Mutating a minibinder against the bacterial protein Ssed_4252

The starting design was a helical minibinder of 74 residues, with its third helix lying against the target, the bacterial UPF0102 protein Ssed_4252.

Target: MMDNNEPISAEHGQAGENLAMNYLLEQGLTFIERNVRFKFGEIDLVMKNGKEWIFVEVKYRSKSQYGGAINALSSGQIKRLRRAAEHYMQLNNIDAICRFDLIAVDAGQIQWLPNAF

Starting design: LMEAIIEAMEGMSDEEIEAMGEALEPVDEAAEEEGEDGEDVLELDRFLMYYRQFRRPGRSMKALARFLRYRFLQ

The two are predicted to dock like this:
């Protein structure tokens, strides 16, 4: 099949997303889809809480250099995620209000920021 | 900026809110703005995203104002 010598950042992203997904499942959210990609943006996790659709960005911090902080989402990242979510909802005929959450993964620890953007 | 938009909407009819939303939508190139997006730009982008969601059948602009107040001013 494909060669698994992919960049380490791709593997970190998948591991961080797995932790984030499991955490949100434990919080009672329902998993819908992950790694949704469009030419103009992408969505790490698509979850639901009841009727509310939640689009999640996962920020992974794999090394603890000065506290391991990857601080703010850039404005570009925020706008791309919002656009991707709008498109996703249009394609799937979702008639619901959405929410945007941030999950920061730091050394296996989860920080969940609901309505972060 | 978001607070000001919400306060203005609470005194408007649905038609007035739609007129404001359409006026705030980007028309085309503001040609010369290429730099960093400030907080006001991101707040306007957030408003416009939800404005588009509430323009669907079965939704009202008064409901948009209540939603934004609940979500972002509480």
């Amino acid at each position: 099949m494909m060669d698994n010598n992919e960049p380490i950042s791709a593997e970190h992203g998948q591991a961080g997303e797995n932790l984030a997904m499991n955490y949100l499942l434990e919080q009672g959210l329902t998993f819908i889809e992950r790694n949704v990609r469009f030419k103009f943006g992408e969505i790490d996790l698509v979850m639901k809480n009841g009727k509310e659709w939640i689009f999640v960005e996962v920020k992974y911090r794999s090394k603890s250099q000065y506290g391991g902080a990857i601080n703010a989402l850039s404005s570009g990242q925020i706008k791309r995620l919002r656009r991707a979510a709008e498109h996703y909802m249009q394609l799937n005929n979702i008639d619901a209000i959405c929410r945007f959450d941030l999950i920061a993964v730091d050394a296996g620890q989860i920080q969940w920021l609901p309505n972060a953007f | 900026l978001m607070e000001a938009i919400i306060e203005a909407m609470e005194g408007m009819s649905d038609e007035e809110i739609e007129a404001m939303g359409e006026a705030l939508e980007p028309v085309d190139e503001a040609a010369e703005e290429e730099g960093e997006d400030g907080e006001d730009v991101l707040e306007l982008d957030r408003f416009l995203m939800y404005y588009r969601q509430f323009r669907r059948p079965g939704r009202s602009m008064k409901a948009l104002a209540r939603f934004l107040r609940y979500r972002f001013l509480q």

Along that helix, Leu42 and Met49 supplied nonpolar packing, while Asp45 and Arg52 formed salt bridges with the target's Arg82 and Glu86, respectively. From helix 4, Phe67 rested on target Ile97 and Arg71 paired with target Glu52. All structures and binding changes here came from a structure prediction model's assessment of each variant, not from measurement.

1. The first candidate changed glutamate 16 to glutamine and proline 57 to serine, neither originally in steady contact with the target. By the model, it was more likely to bind, and it became the best design so far. Ser57 grazed target Asp95, and the binder's Arg56 settled against target Gln90. Removing proline may have relaxed the end of helix 3, though neither mutation was tested alone.

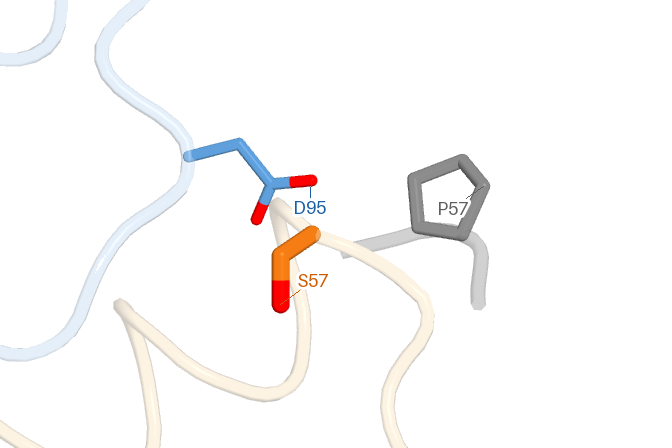
Proline 57 to serine near target Asp95, with the old side chain gray, the new one orange and target residues blue. Throughout, dashed lines are the polar contacts of just the one model drawn; the text follows the consensus of the predictions, so the two can differ.

2. Next came aspartate 37 to serine, leucine 42 to phenylalanine and arginine 59 to lysine. Asp37 had paired with target Lys79, Leu42 had nestled against target Ser75, Ile78 and Lys79, and Arg59 had brushed the target's Asp95 loop. The set was predicted to be severely damaging. No reliable pose emerged, but a lost salt bridge or crowding by the ring could be responsible.

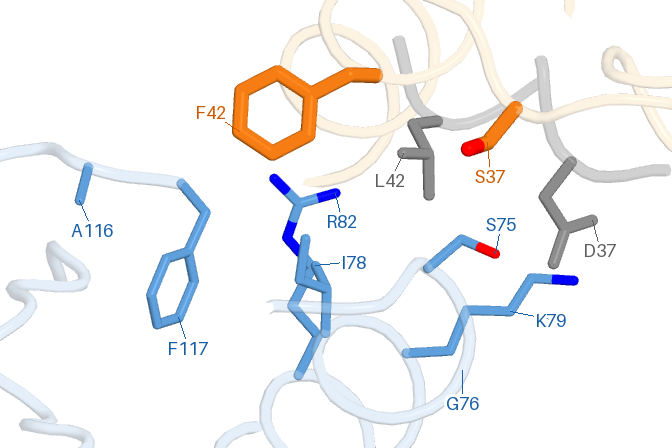
Leucine 42 to phenylalanine and aspartate 37 to serine, by target Ser75, Ile78 and Lys79.

3. This candidate changed aspartate 37, aspartate 45 and serine 57 each to tyrosine. The aspartates had bridged to the target's Lys79, Arg82 and Arg83, while Ser57 had skimmed its Asp95. The model rated binding far less likely and could not place the binder confidently. Removing acids that faced a positive patch was a plausible cause.

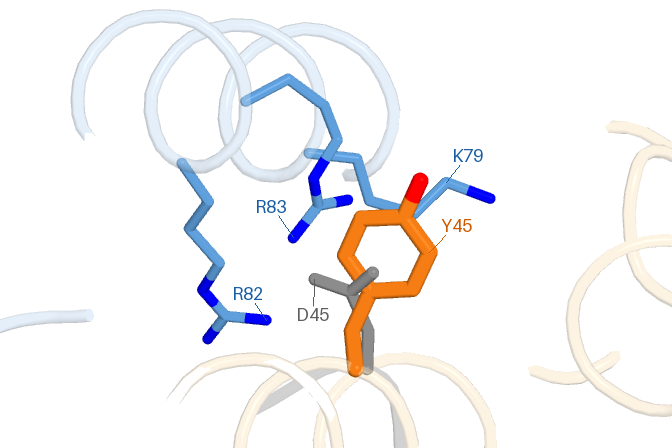
Aspartate 45 to tyrosine, beside target Lys79, Arg82 and Arg83.

4. Arginine 46 to serine, arginine 56 to methionine and arginine 59 to asparagine replaced side chains touching the target's Arg82, Gln90 and Asp95 loop, respectively. Predicted damage was large. With the pose uncertain, lost reach and charge were only possible explanations.

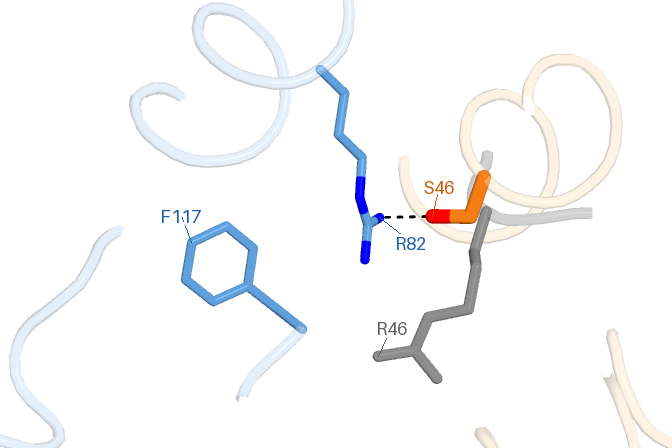
Arginine 46 to serine, with target Arg82 and Phe117.

5. Aspartate 28 to tyrosine, in helix 2, accompanied methionine 49 to phenylalanine. Asp28 had no steady partner, whereas Met49 lay against target Arg82, Glu86 and Phe100. The pair was predicted to be advantageous and was carried forward. Phe49 kept those neighbors and added target Cys98, Tyr28 lightly touched target Lys79 and Arg83, and the binder's Glu32 gained a salt bridge to that lysine. A wholly nonpolar ring may suit the surface around target Phe100, although the credit could not be divided.

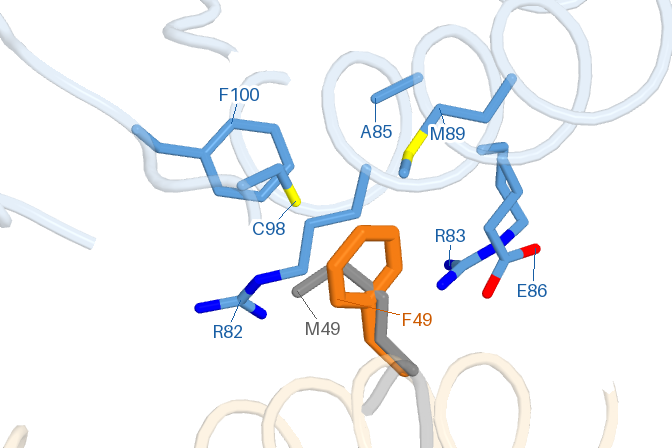
Methionine 49 to phenylalanine, among target Arg82, Glu86, Cys98 and Phe100.

6. Arginine 46 to lysine was paired with tyrosine 50 to leucine. Arg46 had leaned on target Arg82 despite their like charges, and Tyr50 had grazed the target strand from Cys98 to Phe100. This candidate was far less likely to bind, by the model. Lys46 kept its neighbor and added target Phe117, but Leu50 made no steady contact. The binder also lost Arg71's hydrogen bond to target Cys98 and Arg59's salt bridge to target Asp95. Tyr50 may therefore have supported the surrounding interface.

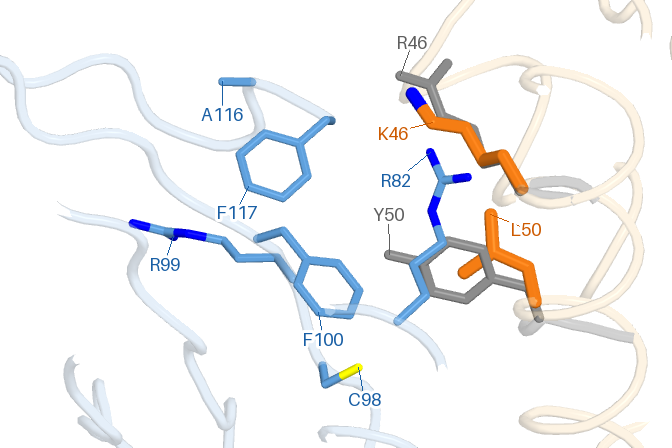
Arginine 46 to lysine and tyrosine 50 to leucine, near target Arg82, Cys98 and Phe117.

7. Tyrosine 28 to phenylalanine came with leucine 42 to methionine. Tyr28 had brushed target Lys79 and Arg83, and Leu42, besides packing, had made a backbone hydrogen bond to target Arg82. The model judged binding less likely. Phe28 grazed only Arg83, Met42 kept the packing without the hydrogen bond, and the binder's Arg46 stopped resting on target Arg82. Flexible methionine perhaps seated the helix less precisely.

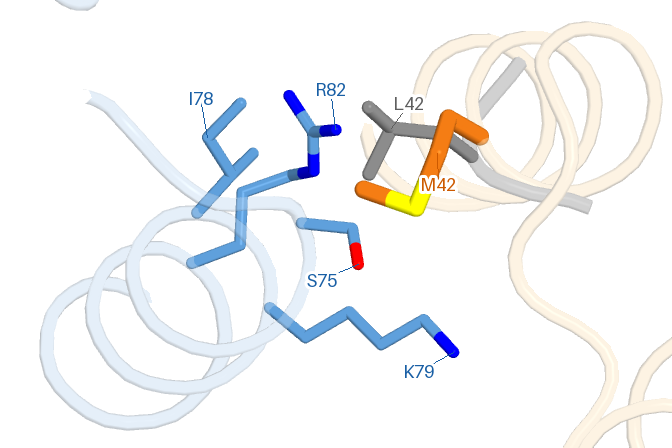
Leucine 42 to methionine, against target Ser75, Ile78, Lys79 and Arg82.

8. Tyrosine 28 to glutamate and tyrosine 50 to isoleucine altered light contacts with the target's basic patch and its Cys98 strand, respectively. Together they were predicted to be highly damaging. Glu28 paired with target Lys79, and the binder's Arg46 found backbone hydrogen bonds at target Asn115 and Ala116. However, Ile50 had no steady partner and the binder's Leu42 lost its packing, suggesting a shift that the new polar contacts could not offset.

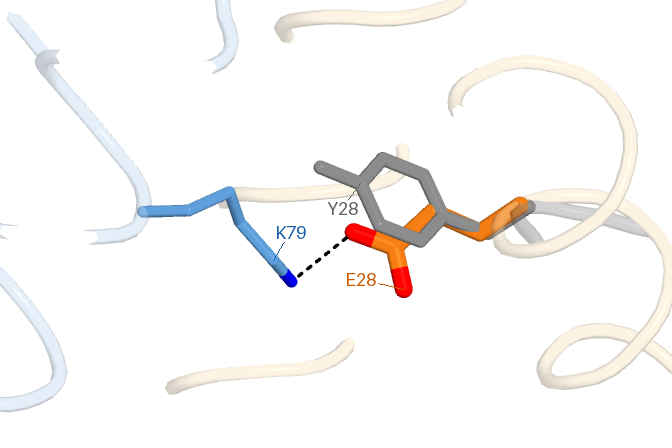
Tyrosine 28 to glutamate, beside target Lys79.

9. The next mutations were tyrosine 28 to isoleucine, at the fringe of target Lys79 and Arg83, and arginine 59 to tryptophan, in a loop where the arginine had paired with target Asp95. Binding became much less likely by the model, with no dependable pose. Tryptophan cannot make that salt bridge, which may have contributed.

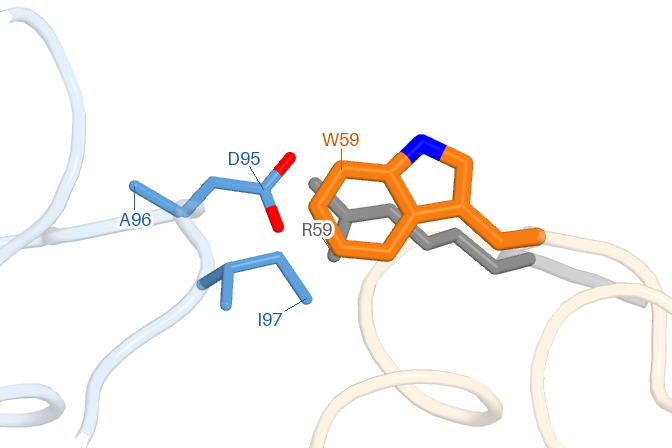
Arginine 59 to tryptophan, by target Asp95, Ala96 and Ile97.

10. Arginine 46 to tyrosine and phenylalanine 49 to valine changed two neighbors of target Arg82, the second also touching its Glu86, Cys98 and Phe100. The prediction was severe damage, and the pose was unresolved. Valine is short and favors helices poorly, so it may have left a gap or unsettled helix 3.

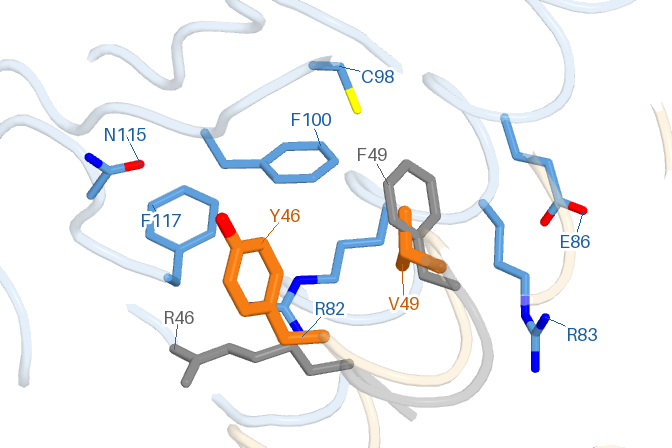
Phenylalanine 49 to valine and arginine 46 to tyrosine, near target Arg82, Phe100 and Phe117.

11. Phenylalanine 49 to tyrosine, at that same site, was combined with glutamine 53 to arginine, where the glutamine had skimmed target Glu86 and Met89. The model found this candidate far less likely to bind. It offered no trustworthy placement, leaving a buried hydroxyl or a crowded arginine as conjectures.

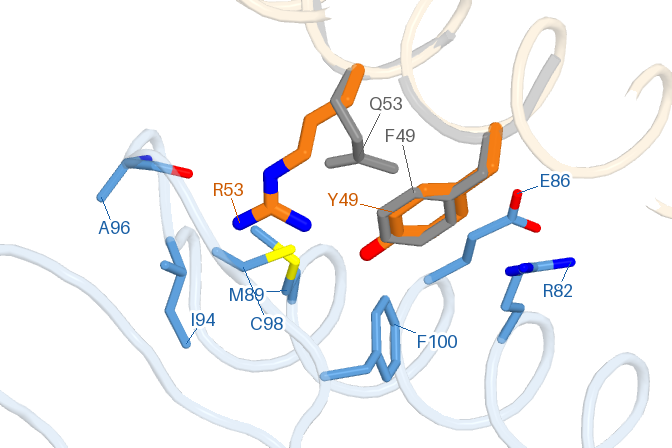
Phenylalanine 49 to tyrosine and glutamine 53 to arginine, with target Glu86, Met89 and Phe100.

12. Phenylalanine 49 to tyrosine returned alongside leucine 42 to glutamate, changing the side chains resting on target Phe100 and Ile78, respectively. Heavy damage was predicted, without a clear pose. Both mutations added polarity at packing sites. The shared tyrosine cast suspicion on its hydroxyl, though neither candidate isolated it.

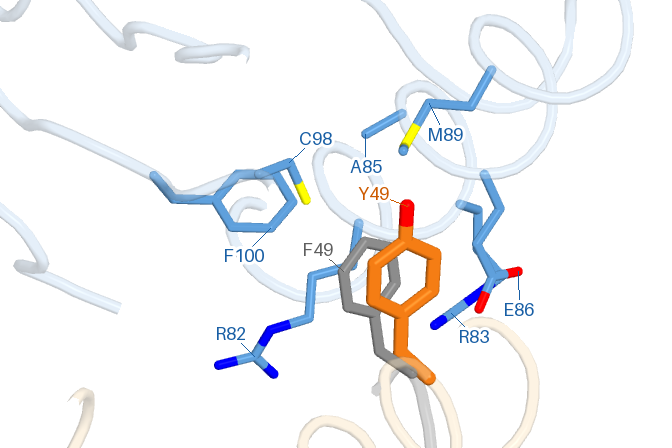
Phenylalanine 49 to tyrosine, among target Arg82, Glu86, Cys98 and Phe100.

13. Alanine 4 to glutamate, proline 26 to alanine and glutamate 39 to aspartate fell in helices 1, 2 and 3, all without steady target contact. The result was more likely to bind, by the model, and became the best design so far. The new residues also stayed clear, while the binder's Arg46 gained packing on target Phe117 and its Glu32 lost packing on target Lys79. These contacts hardly explained the gain, though removing proline may have steadied helix 2.

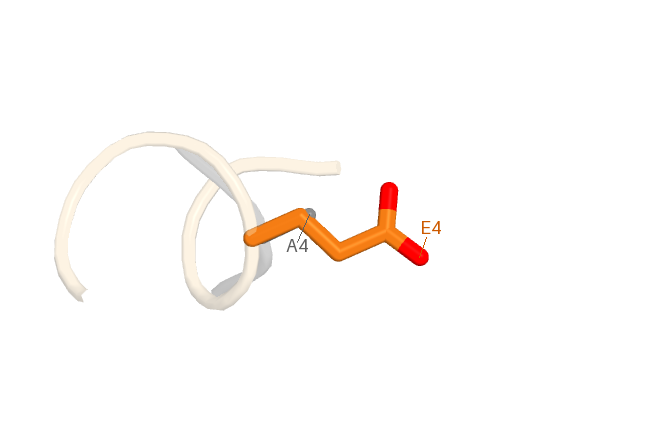
Alanine 4 to glutamate, with no target residue close enough to draw.

14. This candidate combined arginine 46 to glutamine, phenylalanine 49 to lysine and arginine 52 to tyrosine. Arg46 had touched target Arg82 and Phe117, Phe49 had sat against target Phe100, and Arg52 had bridged to target Glu86. The trio was predicted to be very damaging. No convincing pose remained, plausibly because a charge entered a packing site while a salt bridge was removed.

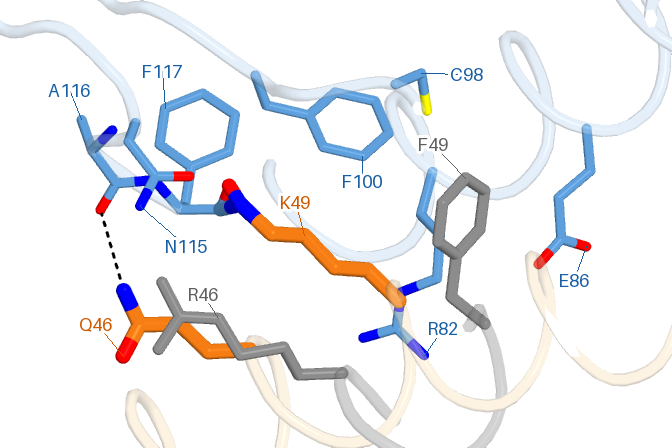
Phenylalanine 49 to lysine and arginine 46 to glutamine, near target Arg82, Phe100 and Phe117.

15. Glutamate 32 to proline and arginine 56 to lysine replaced a salt bridge partner of target Lys79 and a packing partner of target Gln90. By the model, binding was far less likely and the placement uncertain. Proline removes the charge and can break helices, making it the likelier cause.

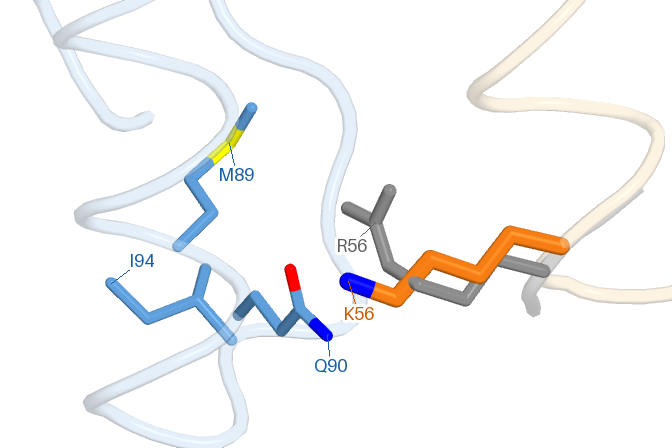
Arginine 56 to lysine, beside target Met89, Gln90 and Ile94.

16. Valine 41 to glutamate, aspartate 45 to glutamate and arginine 52 to lysine all lay in helix 3. Val41 had grazed target Lys79, Asp45 had paired with target Arg82 and Arg83, and Arg52 with target Glu86. The combination was predicted to be strongly damaging. Glu41 bridged to Lys79 and Lys52 kept Glu86, but Glu45 bridged only to Arg82. The binder also lost Leu42's backbone hydrogen bond and Gln53's packing on target Met89. Side chain geometry apparently mattered as well as charge.

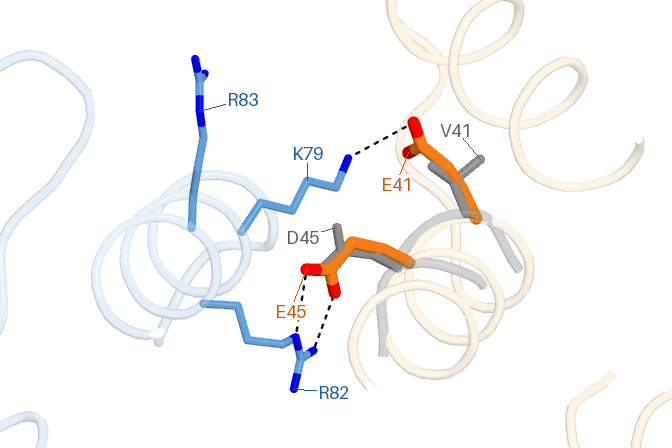
Aspartate 45 to glutamate and valine 41 to glutamate, facing target Lys79, Arg82 and Arg83.

The best design overall was candidate 13, which also carried the mutations of candidates 1 and 5. By the model, it was far more likely to bind than the start, with moderate confidence in its interface.

Final design: LMEEIIEAMEGMSDEQIEAMGEALEAVYEAAEEEGEDGDDVLELDRFLFYYRQFRRSGRSMKALARFLRYRFLQ

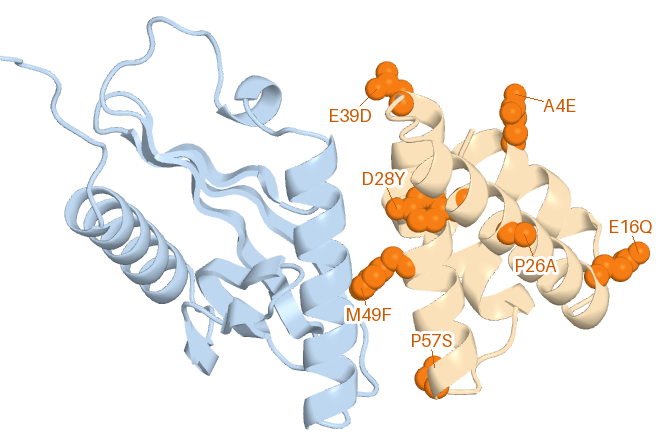
The final complex, with the target pale blue, the binder pale orange and mutated side chains as orange spheres.

For this target, the predictions favor a helix with nonpolar anchors: leucine at 42 against target Ile78, and phenylalanine at 49 against target Phe100. Around them, they favor Glu32 and Asp45 facing the target's Lys79, Arg82 and Arg83, and arginines at 46, 52 and 56 reaching its Phe117, Glu86 and Gln90. The preferred design also kept Tyr50, Gln53 on target Met89, Arg59 and Phe67 on target Ile97, and Arg71 bonded to target Glu52, Cys98 and Asn115.

The predictions disfavor polar or small replacements at the anchors, aliphatic residues at 50, lost salt bridges and prolines within helices. Even conservative interface swaps appeared in poorly rated candidates, whereas every predicted gain included positions with no steady target contact beforehand. Because mutations always came in groups, each preference remains an inference.